# Side-chain edits at the interface of a nanobody with UPF0122 protein DBX62_10290

The target is the UPF0122 protein DBX62_10290 from Clostridia.

Target sequence: MDKRLRLGLLLDWYGALLTDRQRATLEQSLNEDCSLAEIAEREGVSRQAVRDAILRGEDQLEQYEAKLGFLARDMALIASINEMRKNSADEDMQKGLDALIERIEGNNGI

Starting nanobody, numbered sequentially along the chain: QVKLEESGGGLVQAGGSLRLSCAASERTSSEFLAAWFRQAPGAEREFVAVIAWSDGGTYYADSVKGRFTISRDNAKVTVYLQMNNLKREDTAVYFCAVIPGSGGRLFGRASAYWGQGTQVTVSS

Folding the sequences together gives this model.
Amino acid sequence: MDKRLRLGLLLDWYGALLTDRQRATLEQSLNEDCSLAEIAEREGVSRQAVRDAILRGEDQLEQYEAKLGFLARDMALIASINEMRKNSADEDMQKGLDALIERIEGNNGI
Amino acid sequence: QVKLEESGGGLVQAGGSLRLSCAASERTSSEFLAAWFRQAPGAEREFVAVIAWSDGGTYYADSVKGRFTISRDNAKVTVYLQMNNLKREDTAVYFCAVIPGSGGRLFGRASAYWGQGTQVTVSS
Repeated sequence: MDKRLRLGLLLDWYGALLTDRQRATLEQSLNEDCSLAEIAEREGVSRQAVRDAILRGEDQLEQYEAKLGFLARDMALIASINEMRKNSADEDMQKGLDALIERIEGNNGI
Repeated sequence: QVKLEESGGGLVQAGGSLRLSCAASERTSSEFLAAWFRQAPGAEREFVAVIAWSDGGTYYADSVKGRFTISRDNAKVTVYLQMNNLKREDTAVYFCAVIPGSGGRLFGRASAYWGQGTQVTVSS
């Protein structure tokens, strides 16, 4: 999985556990694709302060995932669903499994 | 809409204990986080502890690890924070939050449900 994509998903699950400042900075970086300079201008701080907040926030997200494991669990569930899909010739079953995957992935990205 | 009601705050001497409770008006999903945050005057709201509802996994801020215990009552949709060996720096308004997990399309801040807060004051 792409590292930026992974961090964006972790922010979806655990962003509420970050400080408001860390969360806002990470959302601009990961979800809005803002540069360090753009974030620094918006927040009225130095580029280095933004970089430090991003690095600390990313580390905190990984620590939450190491203990709570929501992303790993969802990835394992999706992998199991995909395996069932590959082993079925029933088109209605495959459509049902695809819809289930969409609910998992859509719920995480909504 | 989920409503959260905190209770159990109050005045306590340093070294003492308090137990906070947070009751949810309804279950949002089988997969969610329940958390405690706190905010001292003039400070940013900070994370204290979280419990994953499905499997009971927990995580604590370093400042409270070993002194505070988060737990849950699945039947009542209630989360608790047992606070032992309280220190003056623990003085804050404590907020309960429910953060729907992977079972729902709910981002933390936009989808988090917050209580009104309960004051904890630790005197010397």

All structures and binding effects described here are computed predictions, and none has been measured.

## The CDR1 and CDR3 loops

The first design carries F32Y+F107Y, and the modelled interface improves over the starting nanobody. Each edit adds a hydroxyl to an aromatic ring. Position 32 in CDR1 has no stable contact before or after, and position 107 in CDR3 loses a faint touch on target Asp12, so the contacts do not explain the gain. This design becomes the template, the best so far, on which further edits are made.

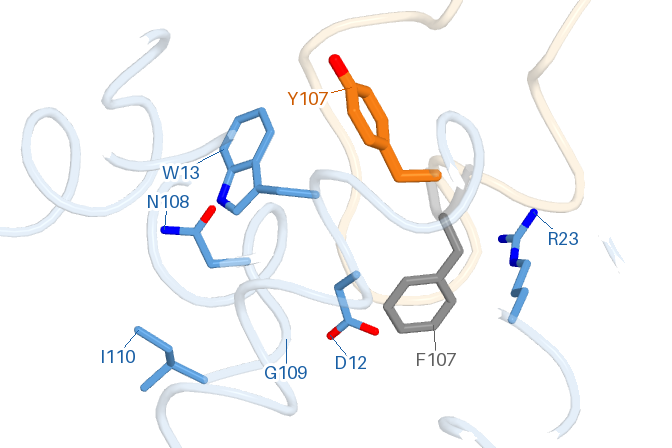
F107Y, with the old side chain gray, the new one orange, and target residues including Asp12, Trp13 and Asn108 blue. These views use one predicted model apiece and draw its polar contacts as dashes; a bond that most other predictions lack is treated as absent in the text.

With I99P+G101P, the modelled interface deteriorates sharply. In the template's CDR3, Ile99 rests against target Ala16 and Gly101 grazes target Trp13, but the variant cannot be placed reliably. Proline restricts the backbone and removes an amide hydrogen, so two of them may distort the loop.

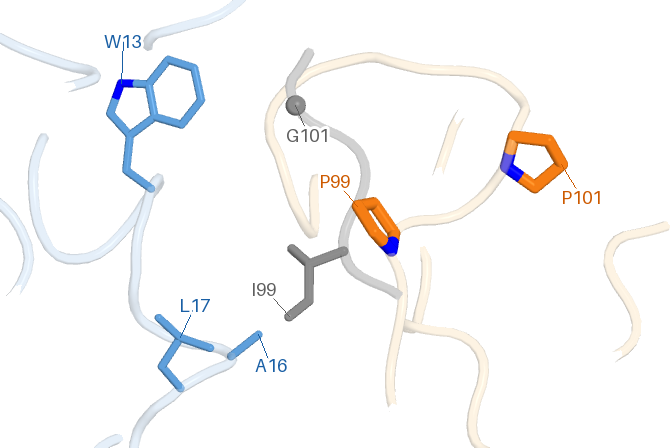
I99P+G101P laid onto the template's pose, beside target Trp13, Ala16 and Leu17.

E31L+G104R also causes a large deterioration. Leucine cannot reproduce the salt bridge from binder Glu31 to target Arg73, and arginine adds bulk where binder Gly104 makes a backbone hydrogen bond with target Asn107. Either could be responsible, as the variant has no dependable pose to inspect.

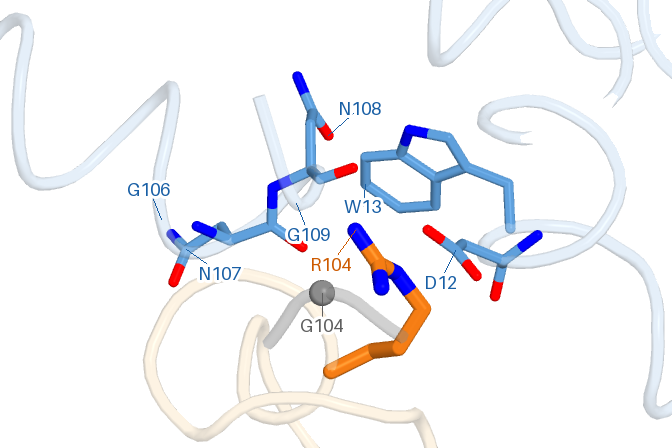
G104R laid onto the template's pose, near target Asp12, Trp13 and Asn107.

The modelled interface improves with L33M+G101R, and both edits enter the template. Leu33 in CDR1 lies against target Phe70 alone, whereas the longer, flexible methionine also reaches target Tyr14 and Leu17. In CDR3, Arg101 packs against target Trp13, which glycine only brushed. Fuller coverage of this hydrophobic surface is a plausible cause, though neither edit is tested alone.

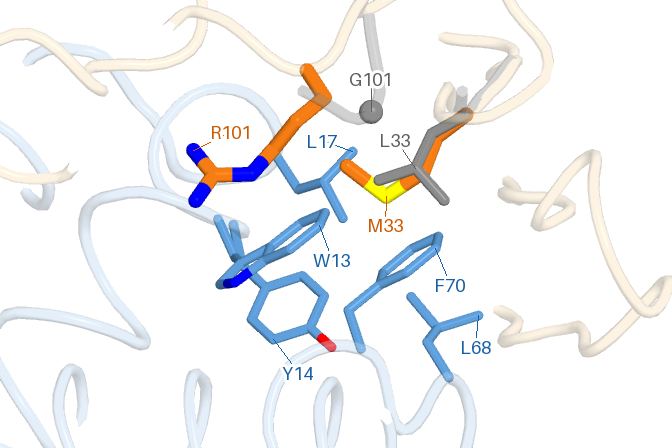
L33M+G101R with target Trp13, Tyr14, Leu17 and Phe70.

## The CDR2 region and the base of CDR3

Y59N+G103L+G104L+R109F makes the modelled interface much worse, leaving no trustworthy pose. In the template, Tyr59 hydrogen-bonds to target Gln60 and Gln63 and lies against Tyr64 and Lys67. Binder Arg109 forms a salt bridge with target Glu27, although it also sits against the like-charged Arg23. The design replaces both side chains and puts leucines in place of two CDR3 glycines with little or no target contact, so the damage cannot be assigned to one edit.

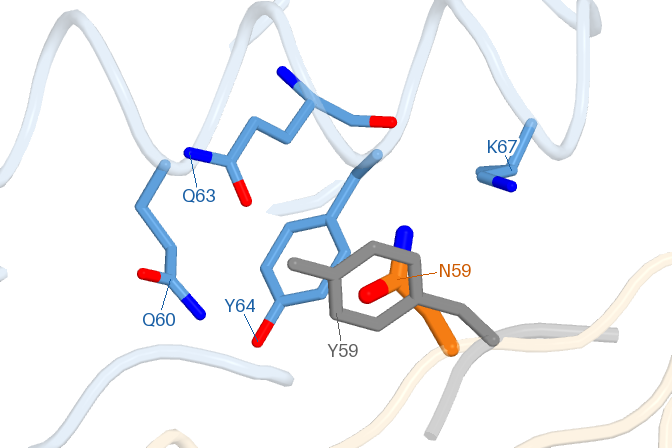
Y59N beside target Gln60, Gln63, Tyr64 and Lys67.

G57A+I99V improves the modelled interface and is carried forward. Ala57 in CDR2 skims target Lys67 and Leu68 as glycine did, while the shorter Val99 keeps target Ala16 and gives up Leu17. The pose shifts, and binder Tyr32 now packs against target Trp13 and Phe70 and hydrogen-bonds to the Trp13 backbone. The benefit may therefore come from resettling the nanobody as a whole.

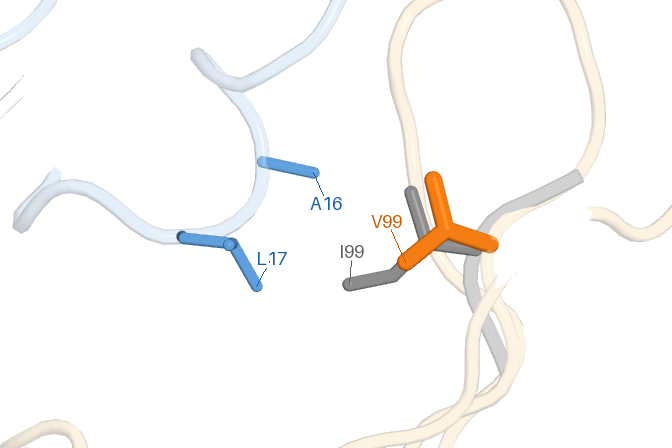
I99V next to target Ala16 and Leu17.

## Around target Trp13 and Tyr64

Under E31R+R105K, the modelled interface deteriorates. Binder Glu31 has no stable contact in this template, whereas Arg31 reaches target Trp13, Asp74 and the Ile104 backbone, at the price of approaching the positive Arg73. Binder position 105 merely trades faint contacts. Elsewhere, binder Tyr32 loses its hold on target Trp13 and Phe70, and framework Glu44 nears the like-charged target Asp20. These costs may outweigh the new contacts.

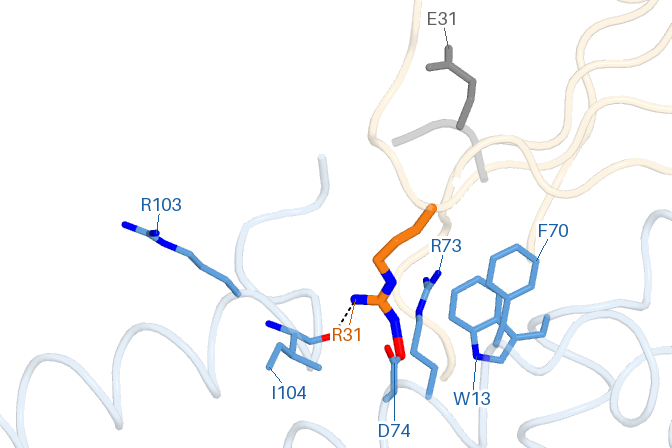
E31R, with the old binder laid onto the new pose, among target Trp13, Arg73, Asp74 and Ile104.

Y32W+G103T likewise gives a poorer modelled interface. Binder Trp32 only grazes target Phe70, losing the tyrosine's packing and its hydrogen bond to target Trp13, which suggests that the larger ring cannot take the same seat. Thr103 in CDR3 loses glycine's light touch on target Gly106 and Asn107. Binder Glu31 regains its salt bridge with target Arg73, but binder Arg101 also comes near that positive charge.

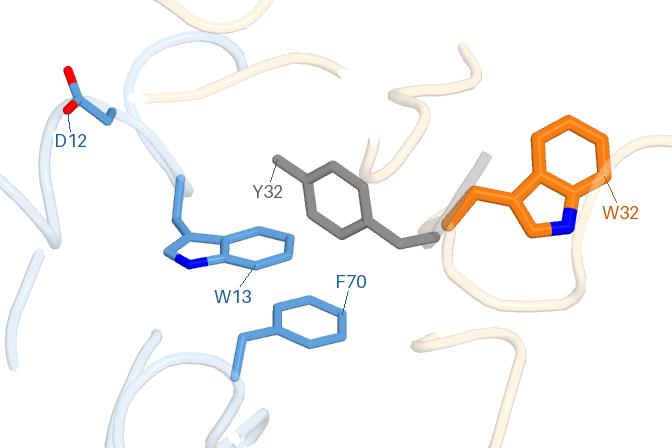
Y32W with target Asp12, Trp13 and Phe70.

A large deterioration follows Y59N+R101S. Binder Asn59 retains only target Tyr64, losing the hydrogen bonds to Gln60 and Gln63, and binder Ser101 drops the arginine's contact with target Asn107. The pose moves, bringing binder Leu106 and Tyr107 against target Glu105 while breaking hydrogen bonds from binder Tyr32 and Ser54. Both designs containing Y59N fare badly, suggesting that asparagine is too short to replace the tyrosine, although neither isolates it.

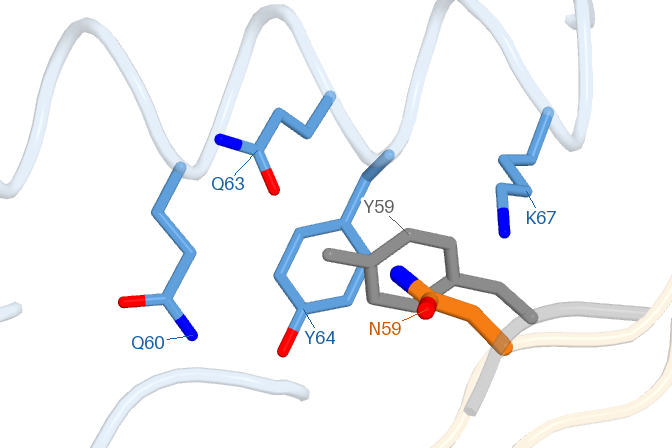
Y59N facing target Gln60, Gln63, Tyr64 and Lys67.

With E31R+P100G, the modelled interface improves, giving a new template. Where Glu31 had no stable partner, binder Arg31 lies against target Trp13, forms a salt bridge with Asp74 and hydrogen-bonds to the backbone of Ile104 and Asn107. Binder Gly100 makes only light contacts, but in the shifted pose its neighbour Arg101 gains a salt bridge with target Asp12 and a hydrogen bond to the Glu105 backbone.

Binder Tyr32 loses the same contacts as under E31R+R105K, yet the outcome is opposite. Replacing the rigid proline may free CDR3 to compensate, so the value of Arg31 appears to depend on the edits around it.

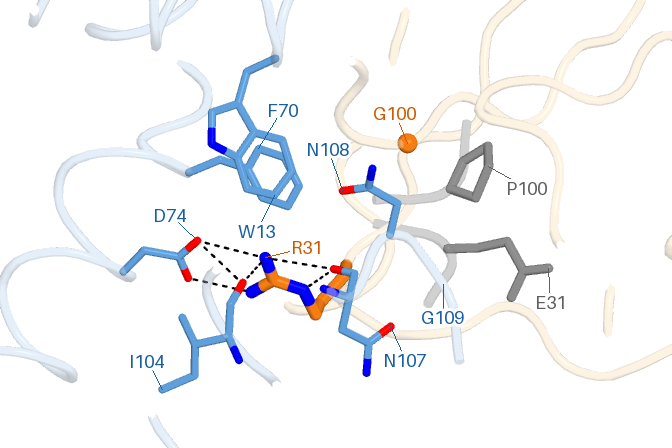
E31R+P100G, with the old binder laid onto the new pose, near target Trp13, Asp74, Ile104 and Asn107.

The modelled interface deteriorates severely with R31Y+V50I. Binder Tyr31 keeps none of the arginine's contacts and has no charge to offer target Asp74. Ile50 in CDR2 adds target Tyr64 to the valine's contacts with Leu17 and Leu68, but the pose changes. Although binder Tyr32 returns to target Trp13 and Phe70, binder Phe47, Tyr59 and Arg101 lose contacts with target Leu17, Gln60 and Asp12, respectively. Either the lost charge or the added bulk could drive this rearrangement.

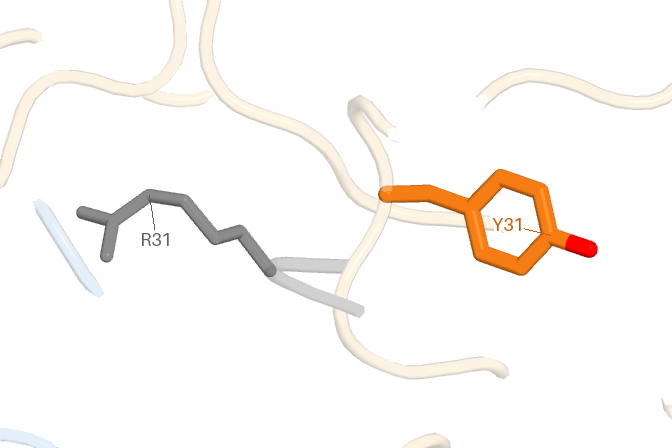
R31Y, with the old binder laid onto the new pose and no target residue near enough to draw.

## The Phe70 patch and the target's C-terminal tail

A52G+R105K leaves the modelled interface essentially unchanged, and the template stands. Removing the methyl group at CDR2 position 52 reduces packing against target Phe70 to a light touch. Binder Lys105 keeps the arginine's backbone-to-backbone hydrogen bond with target Gly106, which does not directly involve the side chain.

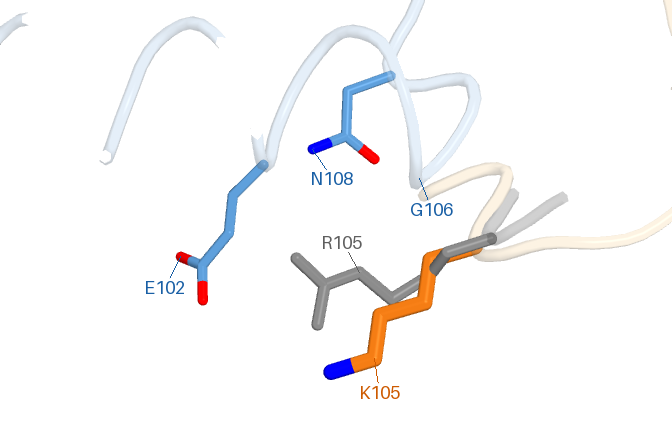
R105K near target Glu102, Gly106 and Asn108.

Y32H+M33V worsens the modelled interface. In CDR1, His32 gives up the tyrosine's contact with target Asn108 and only brushes Phe70, while the short, branched Val33 holds target Trp13 and Phe70 but misses Tyr14. As the pose shifts, binder Arg31 leaves target Trp13, and binder Arg101 swaps its salt bridge from target Asp12 to Asp74. The result is consistent with a need for reach at position 33, though histidine may contribute.

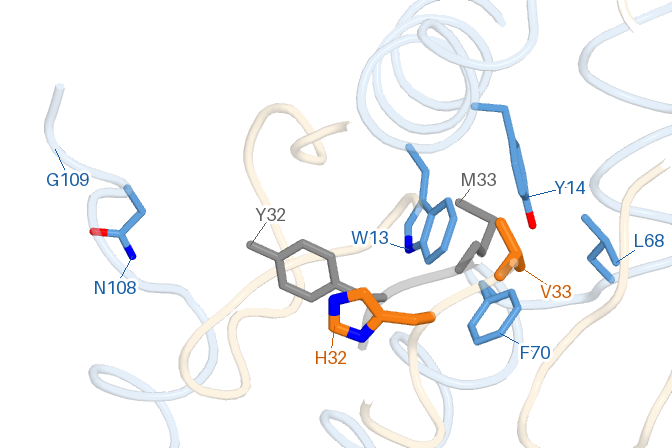
Y32H+M33V with target Trp13, Tyr14, Phe70 and Asn108.

The modelled interface holds steady under Y32W+R101K, which is not adopted. Binder Trp32 exchanges the tyrosine's contact with target Asn108 for a faint one with Phe70. Binder Lys101 stays on target Trp13 but loses the arginine's salt bridge and hydrogen bonds, and binder Ser102 also lets go of target Asp12. New packing in the shifted pose, including binder Tyr107 against target Leu9, may compensate. The Asp12 salt bridge thus appears dispensable here.

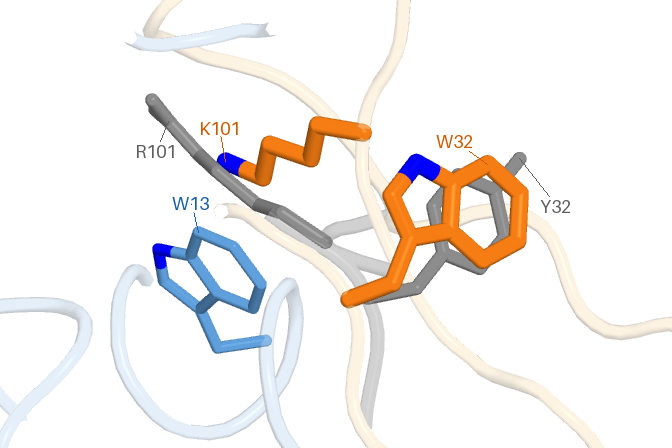
Y32W+R101K, with the old binder laid onto the new pose, beside target Trp13.

With R31L+R101Q, the modelled interface deteriorates. The two binder arginines had packed against target Trp13 and paired with Asp74 and Asp12, whereas neither neutral replacement finds a lasting contact. The pose shifts, and binder Ser102 loses its hydrogen bonds to target Asp12. Extra packing by binder Tyr32 and Met33 apparently cannot make up for losing both long, positive side chains.

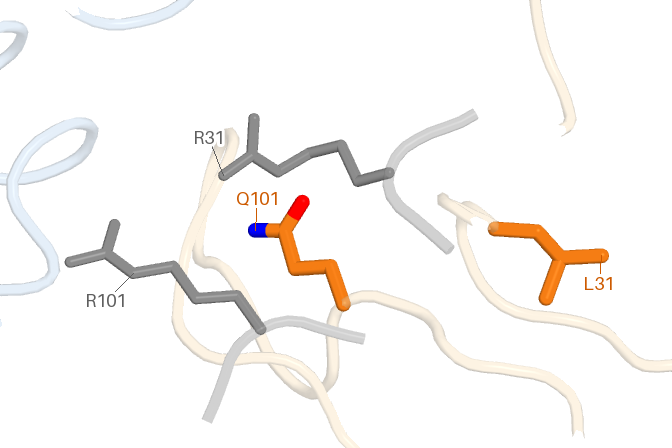
R31L+R101Q, with the old binder laid onto the new pose and no target residue within drawing range.

A52G+A57G+R105K+A110R improves the modelled interface, and all four edits are kept. The CDR2 glycines only skim target Phe70 and Leu68, where the alanines had packed. In CDR3, the Lys105 backbone now bonds to target Asn108 and Gly109 in place of Gly106, and binder Gly103 gains a hydrogen bond to target Asn107. Binder Arg110, like the alanine before it, has no stable contact, and framework Glu44 approaches the like-charged target Asp20.

Because A52G+R105K alone makes little difference on the same template, the gain seems to require A57G, A110R or both, perhaps by helping CDR3 settle along the target's tail.

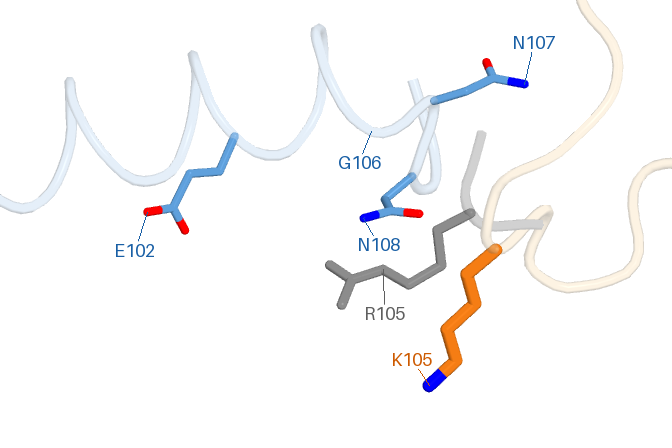
R105K with target Glu102, Gly106, Asn107 and Asn108.

S30K+G52M brings a steep deterioration. Binder Lys30 loses the serine's backbone hydrogen bond to target Arg73 and only grazes Ile110. Binder Met52 packs against target Leu68 and Phe70 more fully than glycine, but the pose shifts, taking binder Met33 off target Trp13 and binder Arg31 off target Ile110. As alanine and glycine are both tolerated at position 52, methionine may act as a wedge, although the lysine could also be responsible.

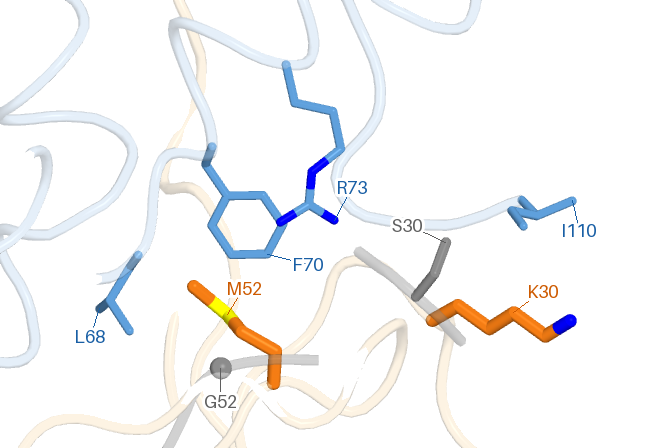
S30K+G52M beside target Leu68, Phe70, Arg73 and Ile110.

## The interface as a whole

The best design is the template produced by A52G+A57G+R105K+A110R. Its interface is confidently modelled and greatly improved over the start, from which it differs by E31R+F32Y+L33M+A52G+I99V+P100G+G101R+R105K+F107Y+A110R.

Final sequence: QVKLEESGGGLVQAGGSLRLSCAASERTSSRYMAAWFRQAPGAEREFVAVIGWSDGGTYYADSVKGRFTISRDNAKVTVYLQMNNLKREDTAVYFCAVVGRSGGKLYGRRSAYWGQGTQVTVSS

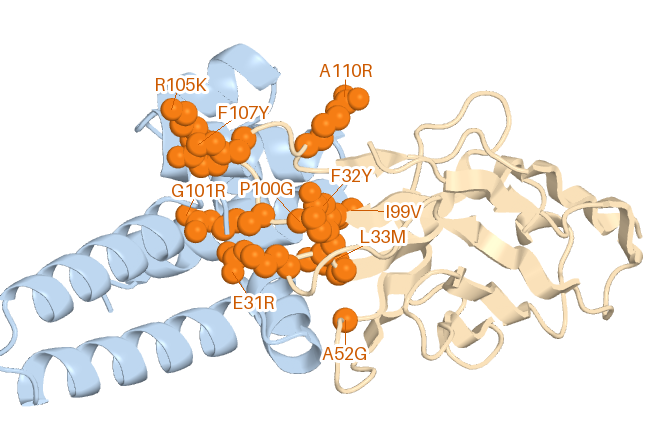
The final complex, with the target pale blue, the binder pale orange and side chains that differ from the start as orange spheres.

The predictions favor a hydrophobic centre, with a long, flexible Met33 against target Trp13, Tyr14 and Phe70, and binder Phe37, Phe47 and Val50 around target Leu17. Beside it, binder Tyr59 supplies both packing and hydrogen bonds along the target helix from Gln60 to Lys67.

Around target Trp13, they favor long, positive side chains. Binder Arg31 pairs with target Asp74 and is favored together with Gly100, while binder Arg101 pairs with target Asp12, though lysine is tolerated there in one design. The target's tail, from Asn107 to Ile110, is held largely by hydrogen bonds from the CDR3 backbone.

Since the edits come in groups, the cautions are inferences. The predictions disfavor designs with prolines at binder positions 99 and 101, bulky replacements for Gly103 and Gly104, asparagine at 59, valine at 33, leucine or tyrosine at 31, or lysine at 30 combined with methionine at 52. They favor added packing where the surrounding contacts survive it.